# Fitting an antibody to an HPt domain

An arginine on one helix of this HPt domain-containing protein from Hyphomicrobiales meets the antibody in three ways: through packing, a salt bridge and hydrogen bonds to the light-chain backbone. The heavy chain covers a largely hydrophobic patch nearby. All structures and binding outcomes here are computed predictions, not measurements.

Target sequence: MALPQQASMAFALPGGETSKPSRKRPIDLVHLTRETFGNRALETEILSLFSRQICTIVDRLGQANVDERVRLAKSLKGSARAVGAFRVADIAESIEQSPGNAKLVNELRPEIIDVRDYIAAITR

Starting antibody Fv: VH: QVQLVQSGAEVKKPGSSVKVSCKASGYTFTNYAINWVRQAPGQGLEYLGIIRPRNGRTNYNEKFKGRVTITADKSTSTAYMELSSLRSEDTAVYYCARNHELKAFAWLAFGVWGQGTMVTVSS VL: DVVMTQSPLSLPVTLGQPASISCRSSQSLLGSNDNDYFYWFQQRPGQSPRRLIYQAFFQYSGVPDRFSGSGSGTDFTLKISRVEAEDVGVYYCMQNYQSPLTFGQGTKLEIK

Heavy- and light-chain residues carry the prefixes H: and L:, while target residues, such as that arginine, R52, carry none. Numbering runs sequentially along each chain. Each variant is made from, and compared with, the running best, initially the starting design.

## 1. H:Y32F

Q: Does the H:Y32F variant hold on to the target more tightly?

A: Seemingly not; its predicted grip stays similar. Removing this CDR-H1 hydroxyl costs a hydrogen bond to N39. The pose shifts, and the phenylalanine settles against L42 while H:L102 loses that contact. Gains and losses may cancel, and the swap is not kept.

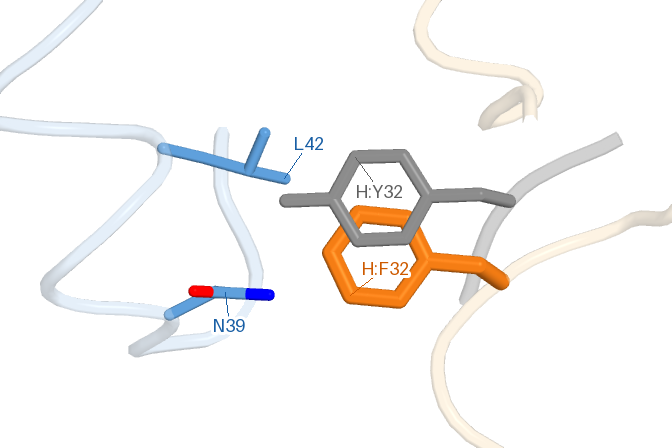
H:Y32F is shown with the old side chain in gray, the new one in orange, and target residues N39 and L42 in blue. The close-ups each come from a single predicted structure, whose polar contacts are dashed; the text follows the consensus of the predictions, so the two can differ.

## 2. L:F58R, L:S61M and L:Y97F

Q: Do L:F58R, L:S61M and L:Y97F together weaken binding?

A: Yes, predicted binding falls sharply. Beforehand, L:F58 in CDR-L2 lies against Q53, T56 and I57, L:S61 grazes S48, L49 and R52, and L:Y97 in CDR-L3 has no stable contact. The variant cannot be placed reliably, so its contacts are unknown. Losing the L:F58 ring is a plausible cause, though the swaps cannot be separated here. All are discarded.

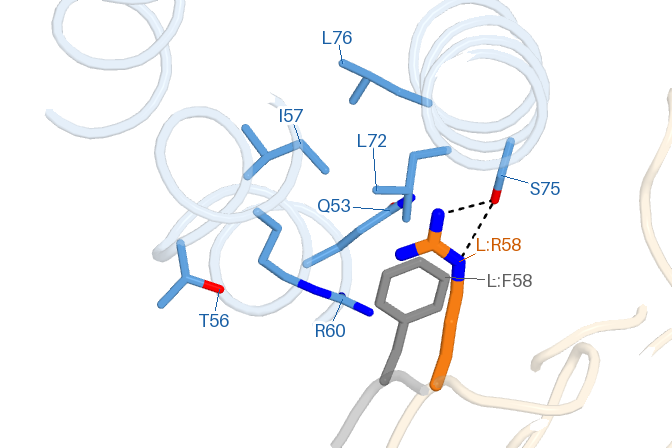
L:F58R is shown with target residues including Q53, T56 and I57.

## 3. L:N33H

Q: Does L:N33H help or hurt?

A: Neither, in the model. Asparagine and histidine both only brush K74 from CDR-L1, which suggests that neither side chain contributes much. The pose shifts, but the starting design remains the running best.

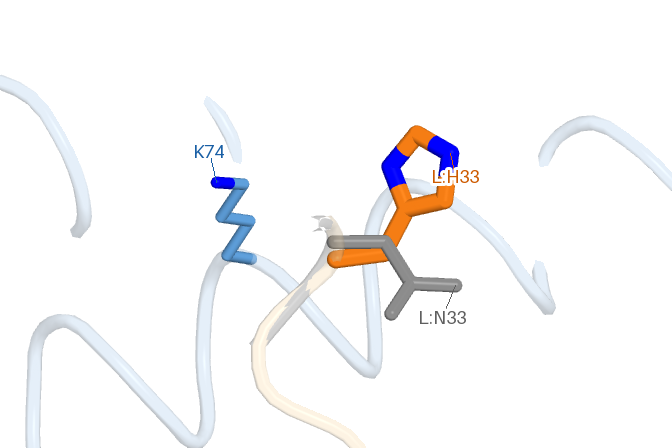
L:N33H is shown beside target K74.

## 4. L:S32R

Q: Can you tell me whether binding gets worse or better with L:S32R?

A: Better, the prediction says. The serine's backbone in CDR-L1 forms a hydrogen bond to K74, whereas the arginine makes no lasting contact with the target. The contacts therefore do not explain the gain. L:S32R joins the running best.

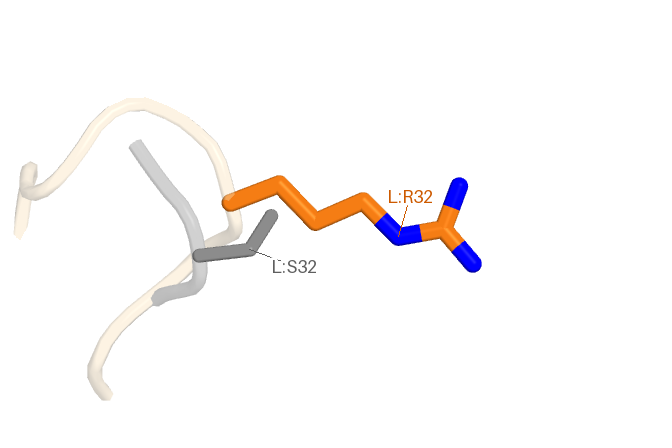
L:S32R is shown with no target residue close enough to draw.

## 5. H:E101Q

Q: Is the H:E101Q variant expected to keep, gain or lose binding?

A: It is expected to keep it. The CDR-H3 glutamate rests against M9 and F11, and its neutral counterpart lets go of both. H:K103 also leaves M9, while L:D34 gains packing against R71. The lost contacts appear dispensable or compensated. The swap is not adopted.

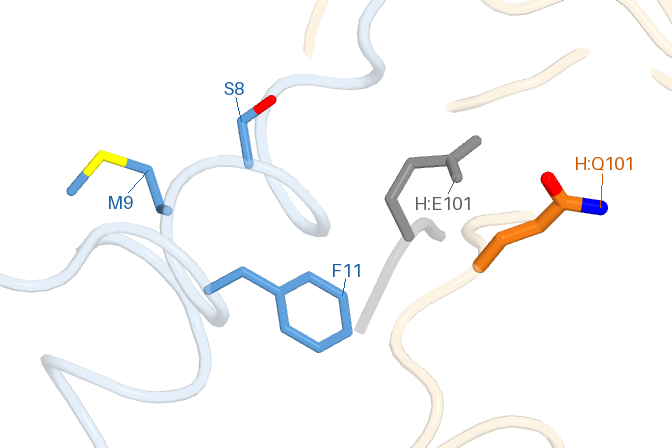
H:E101Q is shown with target S8, M9 and F11.

## 6. H:H100Y

Q: Does the H:H100Y variant grip the target more tightly?

A: Seemingly not; its modelled grip loosens greatly. Tyrosine preserves this CDR-H3 position's contact with L42 and adds a hydrogen bond to the E35 backbone. However, the pose shifts, H:L102 loses T36 and L42, and H:K103 loses M9. The larger ring probably displaces its neighbours at a cost that the new bond cannot repay. Histidine stays.

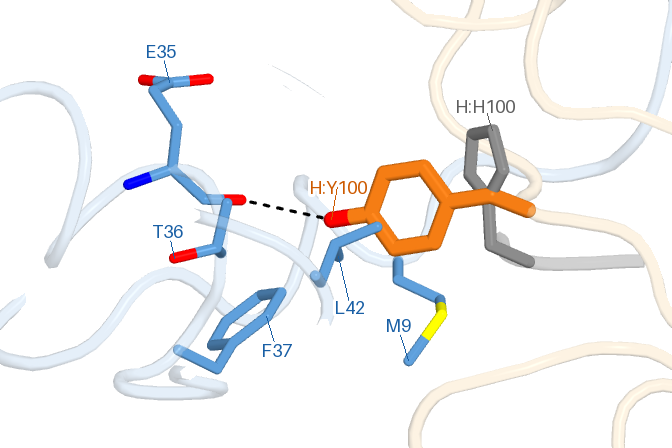
H:H100Y is shown with target M9, E35, T36, F37 and L42.

## 7. H:F105Y

Q: Does H:F105Y weaken binding?

A: Yes, it is predicted to. This CDR-H3 phenylalanine nestles against E35, I46, A82 and V83. Tyrosine adds a hydrogen bond to the A82 backbone but gives up V83. Elsewhere, L:D36 gains a salt bridge and L:S72 a hydrogen bond, both with R71, while H:K103 leaves M9. A hydroxyl may fit poorly in this mostly nonpolar spot, so the running best keeps phenylalanine.

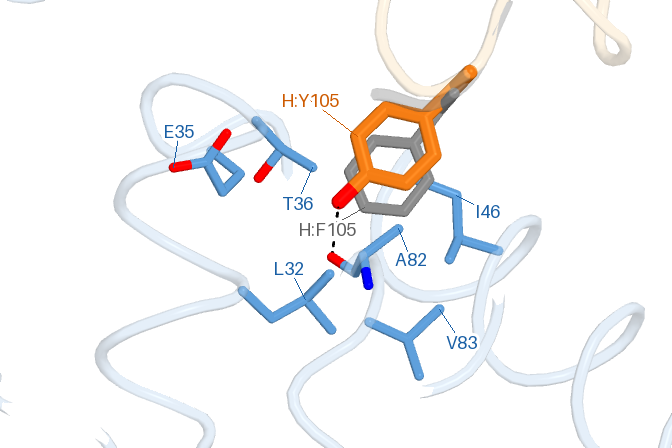
H:F105Y is shown with target residues including E35, I46, A82 and V83.

## 8. L:D34G

Q: Does L:D34G help or hurt?

A: It helps predicted binding greatly. The CDR-L1 aspartate packs against K74 and forms a salt bridge with it, whereas glycine only skims R71, K74 and S75. In exchange, L:L30 meets R71, L:F57 meets T56, and L:N33 makes a backbone-to-backbone hydrogen bond with S75. Glycine's small size and flexibility may let the loop seat better, outweighing the salt bridge. The swap is carried forward.

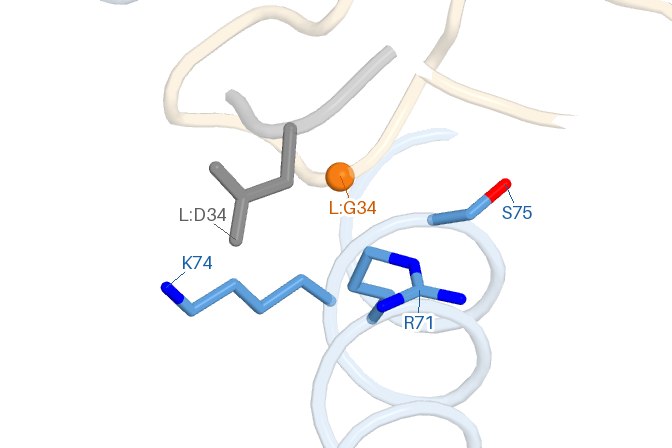
L:D34G is shown with target R71, K74 and S75.

## 9. L:F58R

Q: Does binding get worse or better with L:F58R alone?

A: Far worse, according to the model. Arginine retains packing against Q53 and hydrogen-bonds to S75, but loses T56 and I57. As the pose shifts, L:F57 leaves T56 and the L:G69 backbone loses its bond to R60, although L:Q59 gains one to R52. A flexible, charged chain seems a poor substitute for the flat, nonpolar ring, which could also account for variant 2. The swap is rejected.

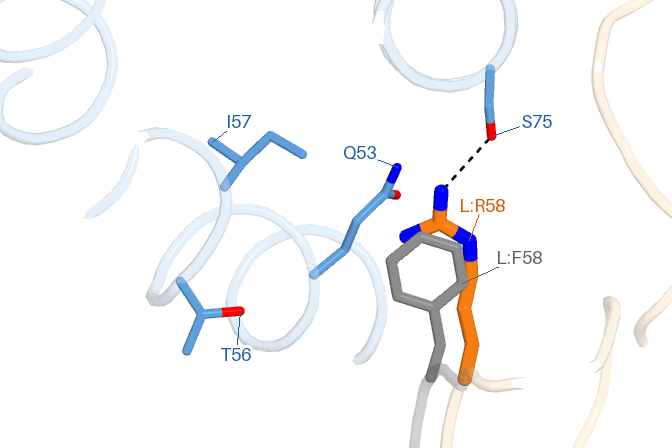
L:F58R is shown with target Q53, T56, I57 and S75.

## 10. H:W107F, L:N33D and L:F57L

Q: Should we expect H:W107F, L:N33D and L:F57L together to keep, gain or lose binding?

A: A gain is predicted. The smaller CDR-H3 ring of H:F107 still covers L49, and L:D33 preserves the backbone bond to S75. In CDR-L2, L:L57 keeps R60 but releases T56 and L72. Framework residue L:Y54 now packs against Q53 and hydrogen-bonds to it, perhaps because smaller side chains allow a closer approach. No single swap can take the credit, and all three enter the running best.

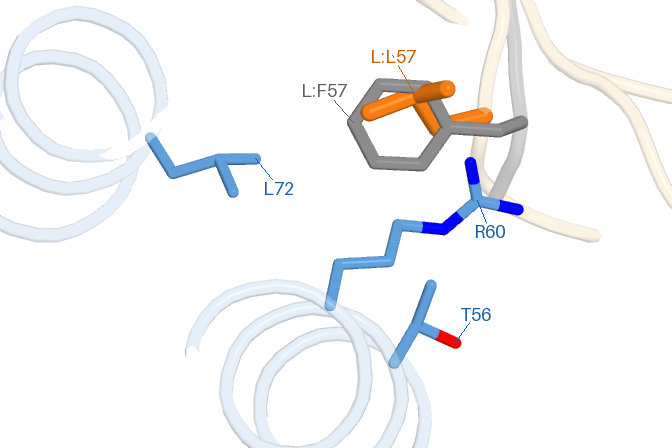
L:F57L is shown with target T56, R60 and L72.

## 11. H:R52L, H:A109N and L:G34N

Q: Does the variant with H:R52L, H:A109N and L:G34N hold on more tightly?

A: Seemingly not; its computed grip loosens. In CDR-H2, H:R52L trades a faint touch on S8 for packing against F11, while H:A109N in CDR-H3 loses a marginal contact with Q5. L:N34 presses on R71 and K74, but the L:D33 backbone bond and L:N35 packing at S75 disappear, and H:F105 leaves V83. Restoring a side chain at L:34 may unseat the loop, consistent with variant 8, though the other swaps could contribute. None is kept.

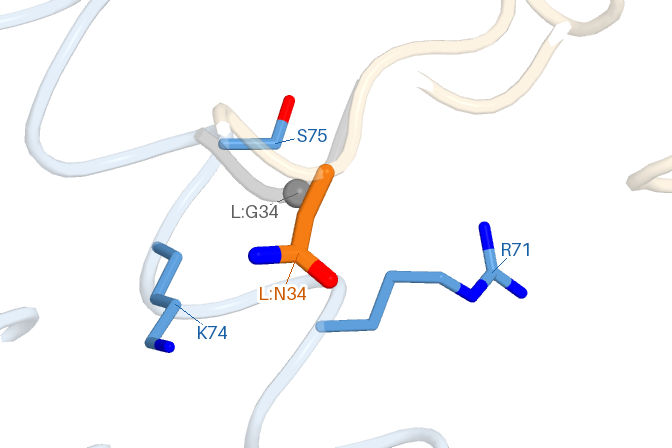
L:G34N is shown with target R71, K74 and S75.

## 12. H:A104R

Q: Does H:A104R weaken binding?

A: No, predicted binding looks unaffected. The CDR-H3 alanine scarcely reaches E35 and A82. Arginine packs against both and forms a salt bridge with E35 in a shifted pose. The cost of ordering a long side chain and stripping water from the charges may offset this. Alanine stays.

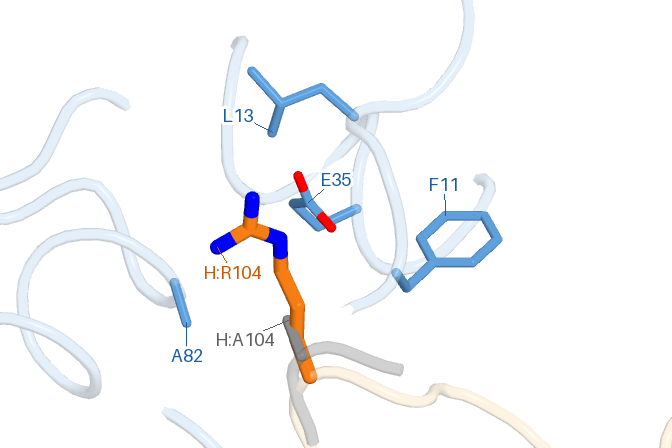
H:A104R is shown with target F11, L13, E35 and A82.

## 13. H:A109L, L:Y54N and L:Q98V

Q: Do H:A109L, L:Y54N and L:Q98V help or hurt?

A: Together they hurt predicted binding badly. L:Y54N removes the packing and hydrogen bond at Q53, H:A109L loses a slight touch on Q5, and L:98 in CDR-L3 has no stable contact either way. The pose shifts, taking H:L102 off T36 and L42 and H:F105 off V83. New contacts from L:Q59 to R52 and L:Y60 to L49 apparently cannot compensate. The lost tyrosine is a suspect, but its effect is not isolated. The running best stands.

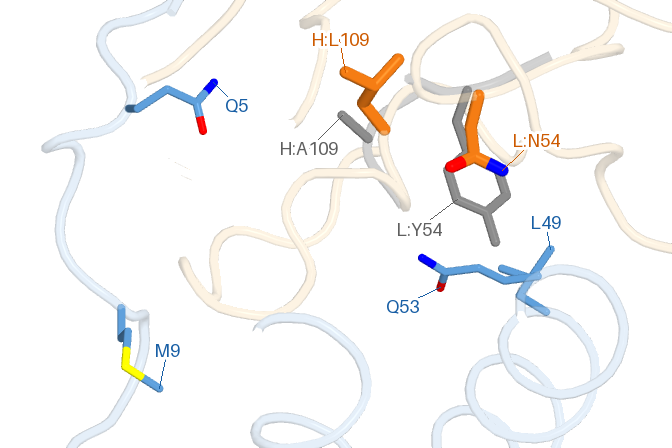
L:Y54N and H:A109L are shown with target Q5, M9, L49 and Q53.

## 14. L:S61N

Q: Can you tell me whether L:S61N makes binding worse or better?

A: Most likely neither, by the model's estimate. Serine lightly touches E45 and L49, while asparagine reaches far enough to pack against L49 and hydrogen-bond to S48. That bond may merely replace one with water. The swap is set aside.

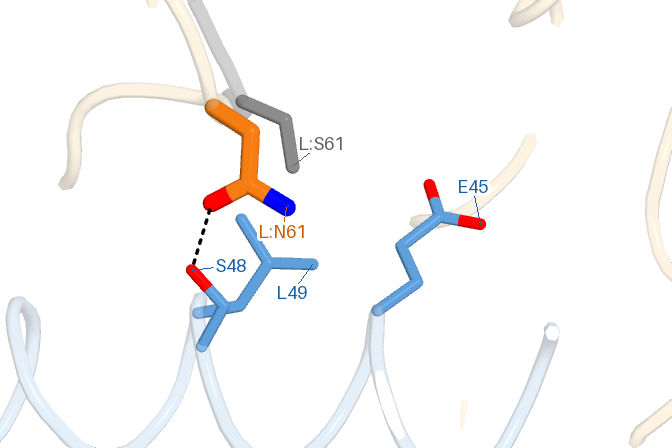
L:S61N is shown with target E45, S48 and L49.

## 15. H:R52I

Q: Is the H:R52I variant expected to keep, gain or lose binding?

A: It is predicted to keep it. The antibody's arginine only grazes S8, and isoleucine finds no steady partner, although H:R54 and H:E101 gain packing against F11. This position seems peripheral, and the running best is unchanged.

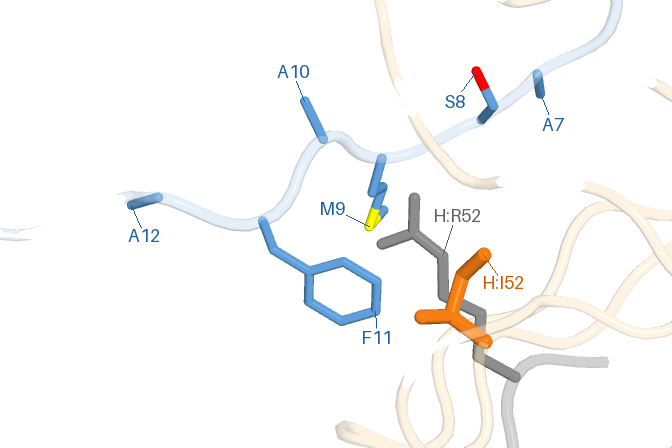
H:R52I is shown with target residues including S8, M9 and F11.

## 16. H:Y32T

Q: Does the H:Y32T variant hold the target more tightly?

A: Seemingly not; its modelled grip stays similar. The short threonine loses the hydrogen bond to N39 and puts nothing in its place. Together with variant 1, this suggests that neither the bond nor the ring matters much. The swap is not carried forward.

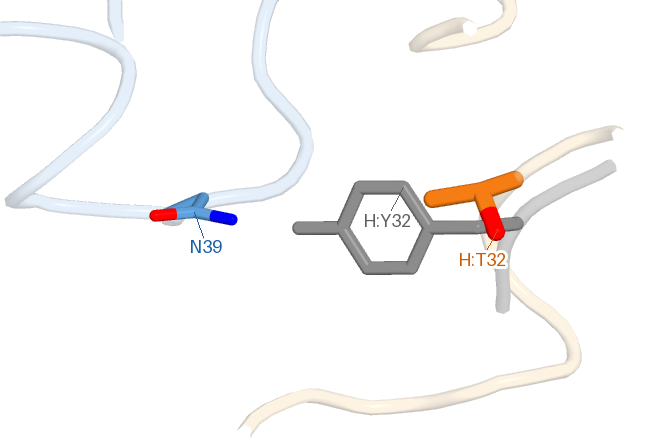
H:Y32T is shown beside target N39.

## What this target wants from a binder

The overall best is variant 10, which carries H:W107F, L:S32R, L:N33D, L:D34G and L:F57L. It is predicted to bind far better than the start, and its interface is modelled with confidence.

Final sequence: VH: QVQLVQSGAEVKKPGSSVKVSCKASGYTFTNYAINWVRQAPGQGLEYLGIIRPRNGRTNYNEKFKGRVTITADKSTSTAYMELSSLRSEDTAVYYCARNHELKAFAFLAFGVWGQGTMVTVSS VL: DVVMTQSPLSLPVTLGQPASISCRSSQSLLGRDGNDYFYWFQQRPGQSPRRLIYQALFQYSGVPDRFSGSGSGTDFTLKISRVEAEDVGVYYCMQNYQSPLTFGQGTKLEIK

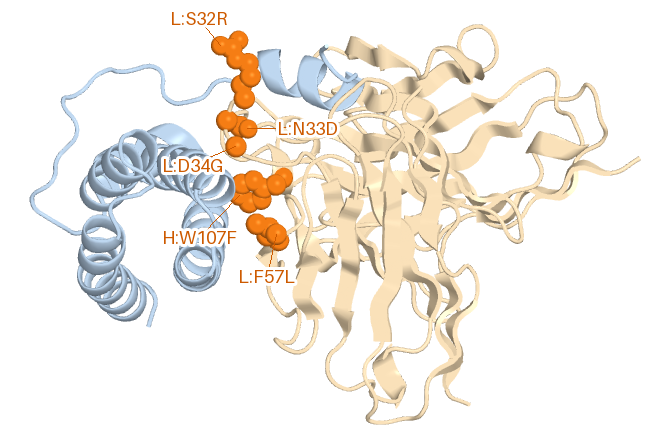
The final complex shows the target in pale blue and the binder in pale orange, with side chains that differ from the start as orange spheres.

On the heavy chain, the predictions favor a largely nonpolar CDR-H3 face: H:L102 against T36, F37 and L42, H:F105 against I46, A82 and V83, an aromatic ring at H:107 over L49, and H:L108 beside E45 and I46. They prefer histidine at H:100 and phenylalanine at H:105 to tyrosine at either.

On the light chain, they favor phenylalanine at L:58 against Q53, T56 and I57, and glycine at L:34, next to the backbone bond from L:33 to S75. Tyrosine at L:54 also looks useful, though that evidence comes only from combined swaps. The salt bridges from L:R51 to E45 and L:D65 to R52 persist, but no variant tests them.

The predictions tolerate the single swaps tried at H:32, H:52, H:101, H:104, L:33 and L:61 without rewarding them. They favor avoiding arginine at L:58, aspartate and possibly other side chains at L:34, and new hydrogen bonds that come at the expense of the central hydrophobic packing.